# A nanobody on the helical and loop surface of a DUF4286 protein

The surface this nanobody covers combines a helical stretch, where acidic side chains sit beside a tryptophan, with loops that offer exposed backbone, an aspartate and nonpolar side chains. It belongs to a DUF4286 family protein from Steroidobacteraceae. Every structure and outcome here is computed, and none is measured.

Target sequence: MSEQKYFYIVLSNAAEGCDDEFNDWYTNQHVVDVLKVDGVIAAQRFRLAPEQRRDPPFPYRYLTIYEVMAGAARHVMDTLRRDSGSLVMPVSDTFQRDHIALVFDPITPRRVASDVRGAA

Starting nanobody: QVQLVESGGGLVQAGGSLRLSCTASGYIKYIYQRAWYRQAPGKERELVAAIQGGGFIEYADSVKGRFTISRDNTKNTVSLQMDSLKPEDTAVYYCNALRVRGGSGPPEDFWGQGTQVTVSS

A model of the two together, with the target as the first chain:
Amino acid sequence: MSEQKYFYIVLSNAAEGCDDEFNDWYTNQHVVDVLKVDGVIAAQRFRLAPEQRRDPPFPYRYLTIYEVMAGAARHVMDTLRRDSGSLVMPVSDTFQRDHIALVFDPITPRRVASDVRGAA
Amino acid sequence: QVQLVESGGGLVQAGGSLRLSCTASGYIKYIYQRAWYRQAPGKERELVAAIQGGGFIEYADSVKGRFTISRDNTKNTVSLQMDSLKPEDTAVYYCNALRVRGGSGPPEDFWGQGTQVTVSS
Repeated sequence: MSEQKYFYIVLSNAAEGCDDEFNDWYTNQHVVDVLKVDGVIAAQRFRLAPEQRRDPPFPYRYLTIYEVMAGAARHVMDTLRRDSGSLVMPVSDTFQRDHIALVFDPITPRRVASDVRGAA
Repeated sequence: QVQLVESGGGLVQAGGSLRLSCTASGYIKYIYQRAWYRQAPGKERELVAAIQGGGFIEYADSVKGRFTISRDNTKNTVSLQMDSLKPEDTAVYYCNALRVRGGSGPPEDFWGQGTQVTVSS
């Protein structure tokens, strides 16, 4: 297979004081709804870690990364445009308007530290 | 179960203002929309304002520019600021929460008890 995965990332915030509701909905409903879209391969959710290289402010507390078949990326994006926020793929009222959702294709193979150890 | 409690209704002169509040408690997960509806005597209940995830807001045409829906997420409270009130705004105002679970389950509506707003000339 010559086709690689694309990576769809979402940086987001919960409404103030609503992290428990937001995380419950996101983890147990939203990720599942997105994984059901044909062409979505995998998903993982992350919280902003306390160890940061730079000083605040950090505008987003949560990240979701989806792996999407590159050949299905148009279909997945069109499906999400149509369905996300509708009754078919409901979005919790704790999900803030200010969020970033972007798709990236990899431009290098995945590299591991053992490939370069001693040469770096 | 979601419990909704309205407050802030009352009697006001035309041109005046009121602020309604609706506090949600109980199992308040998977809420898709919070809204205000109103029902005047002899009329059907009608949507006044709604707020959805991602910050989408809808207003009835008759209240645009005069009413503002907002959410205080730290207190699980949705408010309706009603300015430039008219006698036609007289109604019982109900807060509503709509729960939507993914899959085949039907949407669930939850309603408060209602609060009377009376606008006199």

Numbering runs sequentially along each chain, not by an antibody scheme. Each round alters the incumbent, the best design so far, and is judged against it.

## CDR1 and the target's helical stretch

The binder's Y30 hydrogen-bonds to the target's D24 and rests against W25 and Q29. Is the Y30Q variant predicted to be a stronger binder? No, far weaker, with no reliable placement on the target. Glutamine can hydrogen-bond, but probably cannot replace the ring's broad contact.

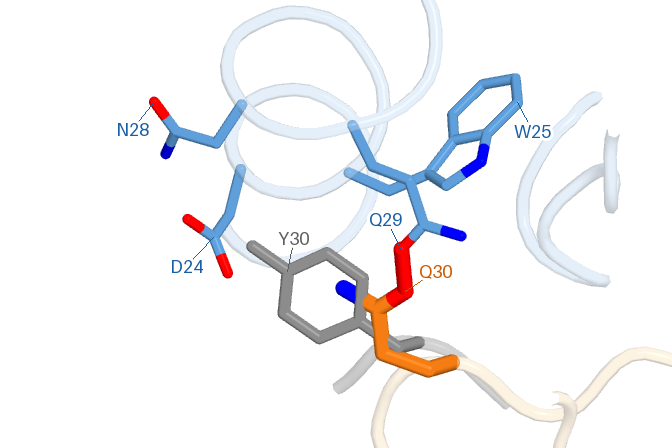
Y30Q near target D24, W25 and Q29, with the old side chain gray, the new one orange and target residues blue. These views use one predicted model apiece and draw its polar contacts as dashes; some don't hold up in repeat predictions, and the text doesn't count them.

The binder's Q33 has no consistent target contact. With Q33M, would you expect a stronger or weaker binder? Stronger, by prediction, and this variant becomes the incumbent. Methionine makes no lasting contact either, so the contacts leave the gain unexplained.

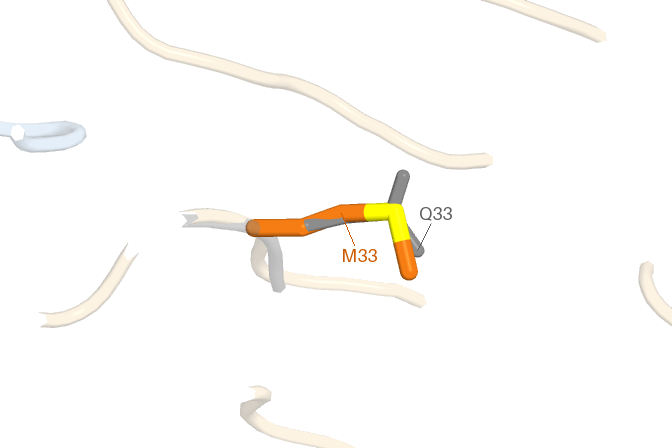
Q33M, with no target residue close enough to draw.

## CDR2 and its neighbors in CDR1

In CDR2, G54 forms a backbone-to-backbone hydrogen bond with the target's F95. Does G54N enhance predicted binding? No, it reduces it sharply, and no convincing complex forms. A polar amide may be a poor match for the nonpolar surface around F95.

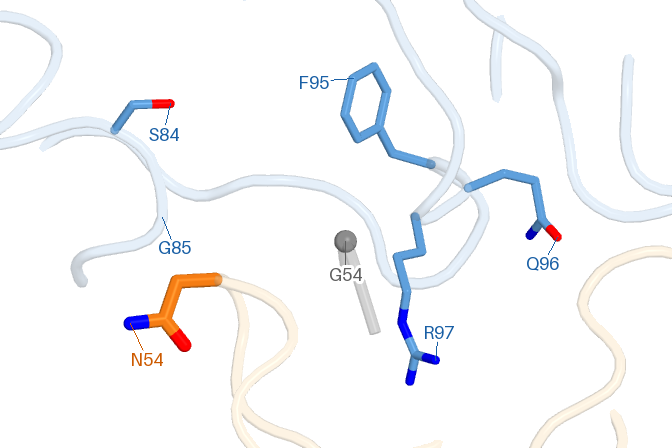
G54N overlaid on the earlier pose, near target F95, Q96 and R97.

G54I puts a nonpolar side chain at that same backbone contact. Is this variant predicted to be stronger? No, much weaker, and its placement is uncertain. Hydrophobicity alone seems insufficient, perhaps because isoleucine branches right beside the backbone.

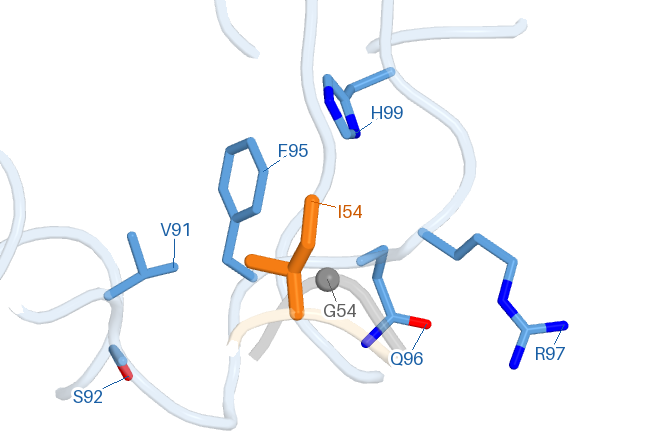
G54I overlaid on the earlier pose, near target V91, F95 and H99.

Back in CDR1, K29 forms a salt bridge with the target's D24, while Y30 touches D24, W25 and Q29. Would K29R/Y30K strengthen or weaken the binder? The prediction is far weaker, without a dependable binding mode. Losing the ring again is a plausible cause, though the two substitutions cannot be separated.

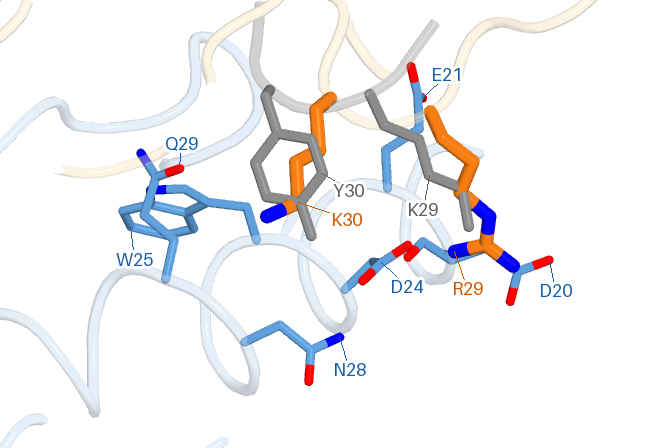
K29R/Y30K overlaid on the earlier pose, near target D24, W25 and Q29.

The binder's Y32 hydrogen-bonds to the target's G85 backbone and lies against G85, S86, L87 and P90. Its G53 only grazes V91, S92, D93 and F95. Does Y32E/G53Y enhance modelled binding? No, it greatly reduces it, leaving no settled pose. Glutamate may suit the nonpolar patch poorly, or the added tyrosine may lack room.

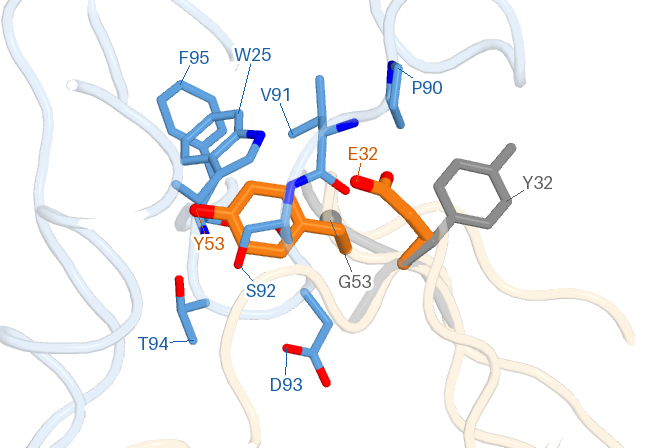
Y32E/G53Y overlaid on the earlier pose, near target P90, V91, D93 and F95.

In CDR2, Q52 just brushes the target's G85. Is Q52R predicted to be a stronger binder? Yes, stronger, and it joins Q33M in the incumbent. Arginine hydrogen-bonds to the G85 backbone, probably because its longer side chain brings a donor within reach.

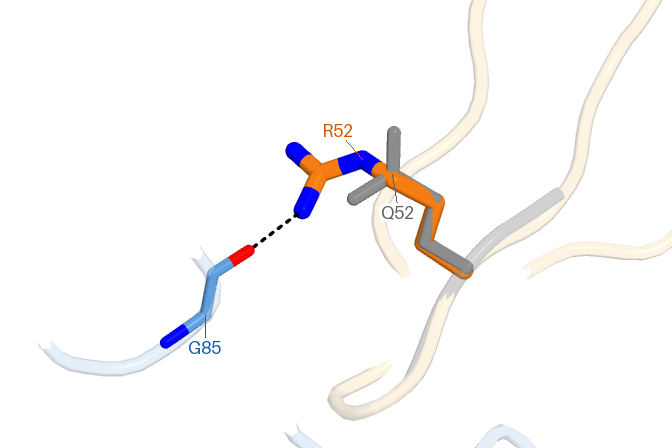
Q52R beside target G85.

The binder's R34 makes only glancing contact with the target's D93. With R34L, would you expect stronger or weaker binding? Much weaker, in the prediction, with no trustworthy complex. Arginine's attraction to this acidic surface may matter more than its slight contact suggests.

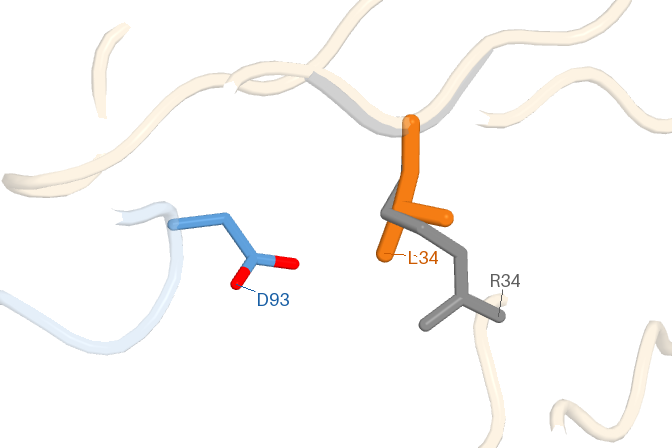
R34L overlaid on the earlier pose, near target D93.

## CDR3 and CDR1 against the target's loops

In CDR3, V100 nestles against the target's L87 and P90. Does V100T enhance predicted binding? No, it reduces it greatly, although threonine touches the same residues. The shape is similar, so the likely cost is placing a hydroxyl against nonpolar surface.

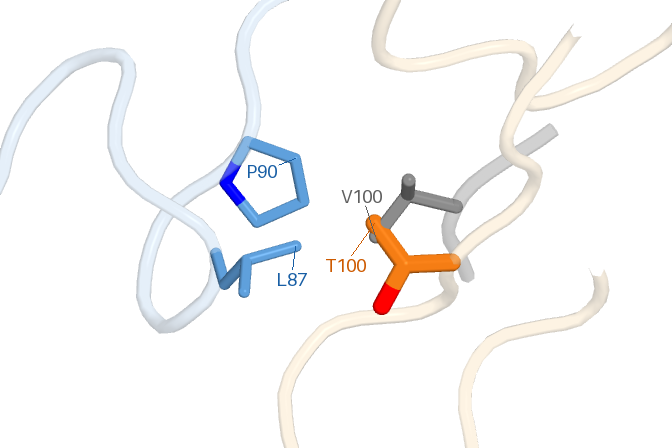
V100T beside target L87 and P90.

The binder's I31 leans on the target's D93 and shares a backbone hydrogen bond with it, while V100 meets L87 and P90. Is I31N/V100L predicted to be stronger? No, far weaker, and it fails to dock convincingly. Asparagine's polarity or leucine's extra length could be responsible.

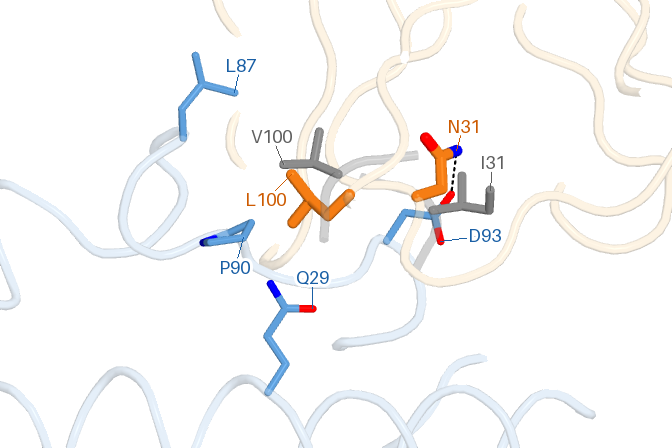
I31N/V100L near target L87, P90 and D93.

I31V/Y32L alters that D93 contact together with the tyrosine spanning the target's G85 to P90. Would you call the result stronger or weaker? The computed result is much weaker, with no credible placement. Leucine has neither tyrosine's ring nor its hydroxyl, a likely explanation that this pairing cannot prove.

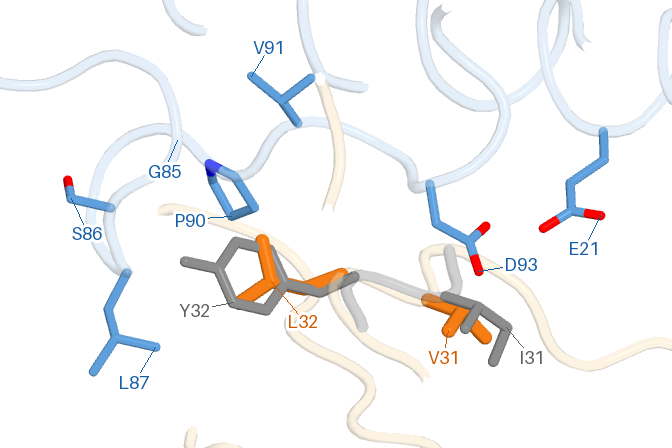
I31V/Y32L near target G85, L87, P90 and D93.

V100F offers the target's L87 and P90 a ring in place of valine. Does it enhance predicted binding? No, binding falls steeply and the pose becomes uncertain. Taken with threonine, this suggests a site that needs something both small and nonpolar.

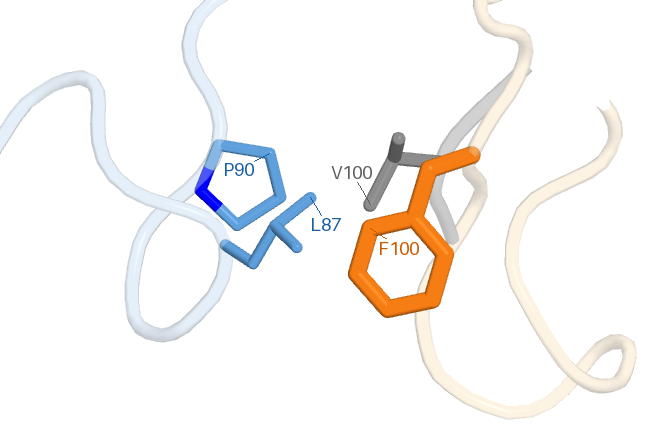
V100F near target L87 and P90.

The binder's R34 and R101 lightly touch the target's D93 and Q29, respectively. Is R34K/R101T predicted to be stronger? No, far weaker, and no clear binding mode emerges. Lysine keeps the charge at 34, so either arginine's particular shape matters there or the loss of R101 is costly.

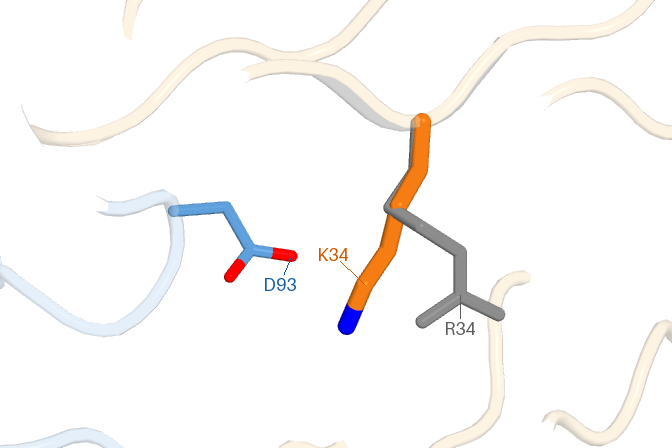
R34K overlaid on the earlier pose, near target D93.

## The target's G85, D93 and F95

The incumbent's R52 hydrogen-bonds to the target's G85 backbone. Would R52P make a stronger or weaker binder? Much weaker, by prediction, with no reliable pose. Proline cannot donate that bond and may also distort CDR2.

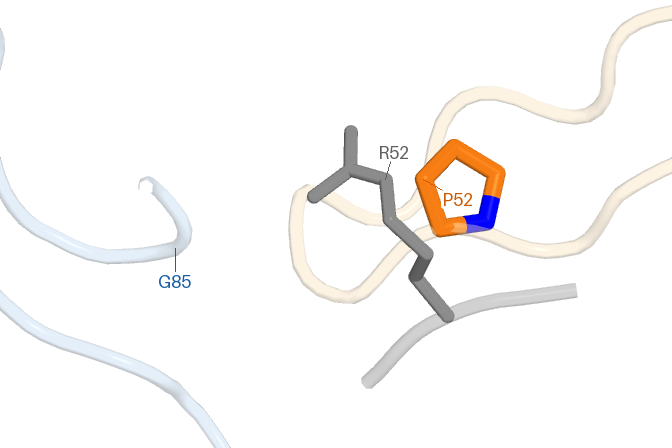
R52P overlaid on the earlier pose, near target G85.

G54K returns to the glycine that pairs with the target's F95 backbone. Does it enhance modelled binding? No, it reduces it severely, and the complex is ill-defined. A positive charge may be unwelcome near the target's R97 and nonpolar V91 and F95.

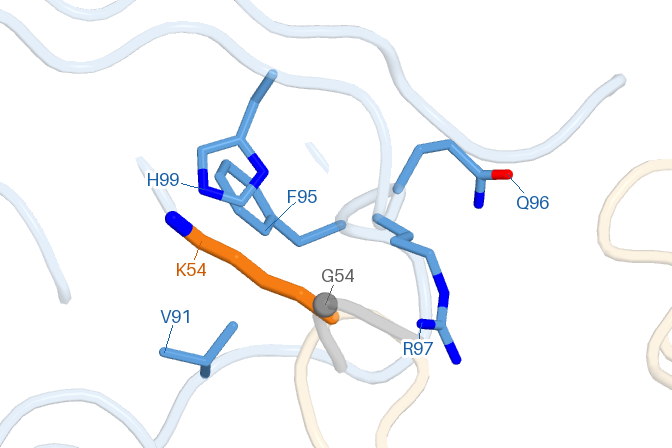
G54K overlaid on the earlier pose, near target V91, F95 and R97.

R52N/G54Y changes both of these CDR2 residues, bonded to the target's G85 and F95. Is it predicted to be stronger? No, far weaker, without a convincing placement. Asparagine is probably too short to reach G85, and tyrosine's own effect cannot be read from the pair.

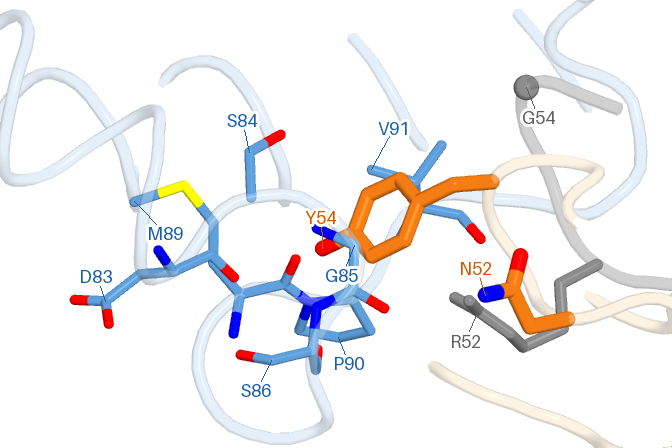
R52N/G54Y overlaid on the earlier pose, near target G85, P90 and V91.

I31T places a polar side chain where isoleucine touches and backbone-bonds to the target's D93. Stronger or weaker? The prediction is much weaker, although threonine keeps both contacts. The binder's Y27 gains contact and a hydrogen bond with the target's E21, while framework R71 trades its D93 salt bridge for a hydrogen bond to that residue's backbone. The lost bridge may contribute, but the contacts do not clearly explain so large a drop.

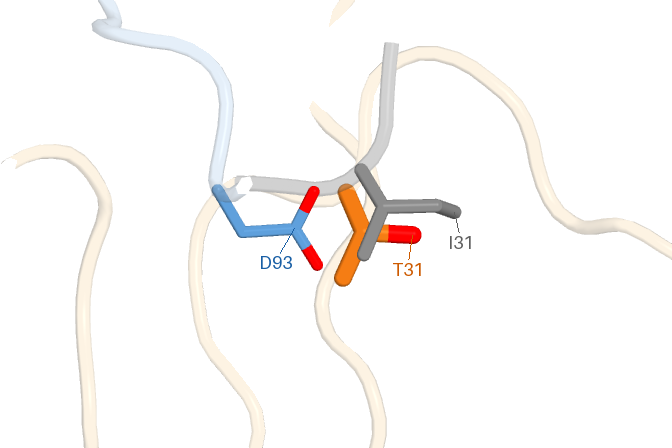
I31T beside target D93.

I31V/G54F alters two residues whose backbones bond to the target, at D93 and F95. Does it enhance predicted binding? Yes, it does, and the variant becomes the incumbent. Both backbone bonds survive. V31 no longer leans on D93, while F54 settles against the target's V91, F95 and H99.

Elsewhere, the binder's Y27 touches E21 and hydrogen-bonds to D24, and R34 forms a salt bridge with E21. K29 loses its bridge to D24, and Y32 its packing against G85 and S86. A flat nonpolar ring plausibly fits where asparagine, isoleucine and lysine did not, but neither substitution is tested alone, so the credit belongs to the pair.

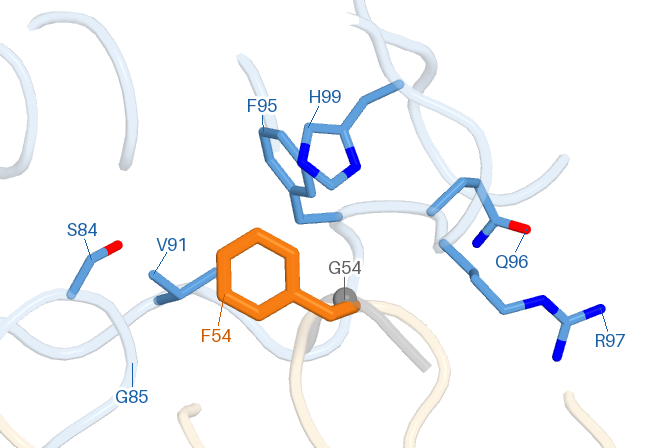
G54F near target V91, F95 and H99.

## The whole interface

The best design carries I31V, Q33M, Q52R and G54F. It is predicted to bind far better than the start, with moderate confidence in the modelled interface.

Final nanobody: QVQLVESGGGLVQAGGSLRLSCTASGYIKYVYMRAWYRQAPGKERELVAAIRGFGFIEYADSVKGRFTISRDNTKNTVSLQMDSLKPEDTAVYYCNALRVRGGSGPPEDFWGQGTQVTVSS

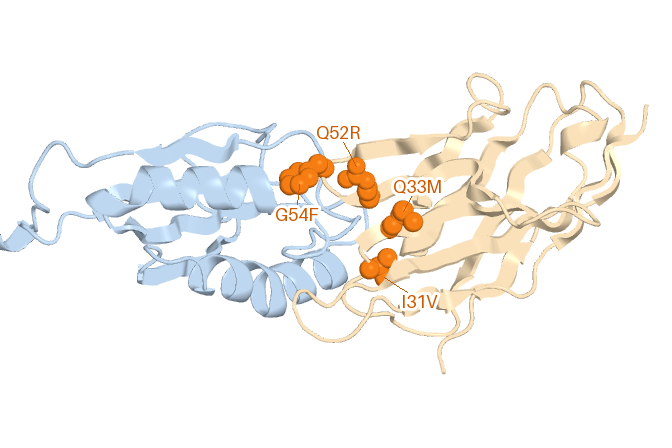
The final complex, with the target pale blue, the binder pale orange and side chains that differ from the start as orange spheres.

So what does this target want? On its helical stretch, the predictions favor the binder's Y30 ring against D24, W25 and Q29, with Y27 meeting E21 and D24. Its acidic residues suit arginines: R34 bridges to E21 and D93, and R71 to D93. The L87 and P90 patch favors tyrosine at binder position 32 and compact, nonpolar valine at 100.

Along the loops, the predictions favor keeping the backbone bonds from binder positions 31 and 54 to D93 and F95, with valine and phenylalanine there as a pair. They also favor methionine at 33 and arginine at 52, although the latter's bond to G85 is not among the final model's steady contacts.

They argue against giving up the tyrosines at 30 and 32 or the arginines at 34 and 52, against polar residues at 31 and 100, against bulk at 100, and against asparagine, isoleucine or lysine at 54.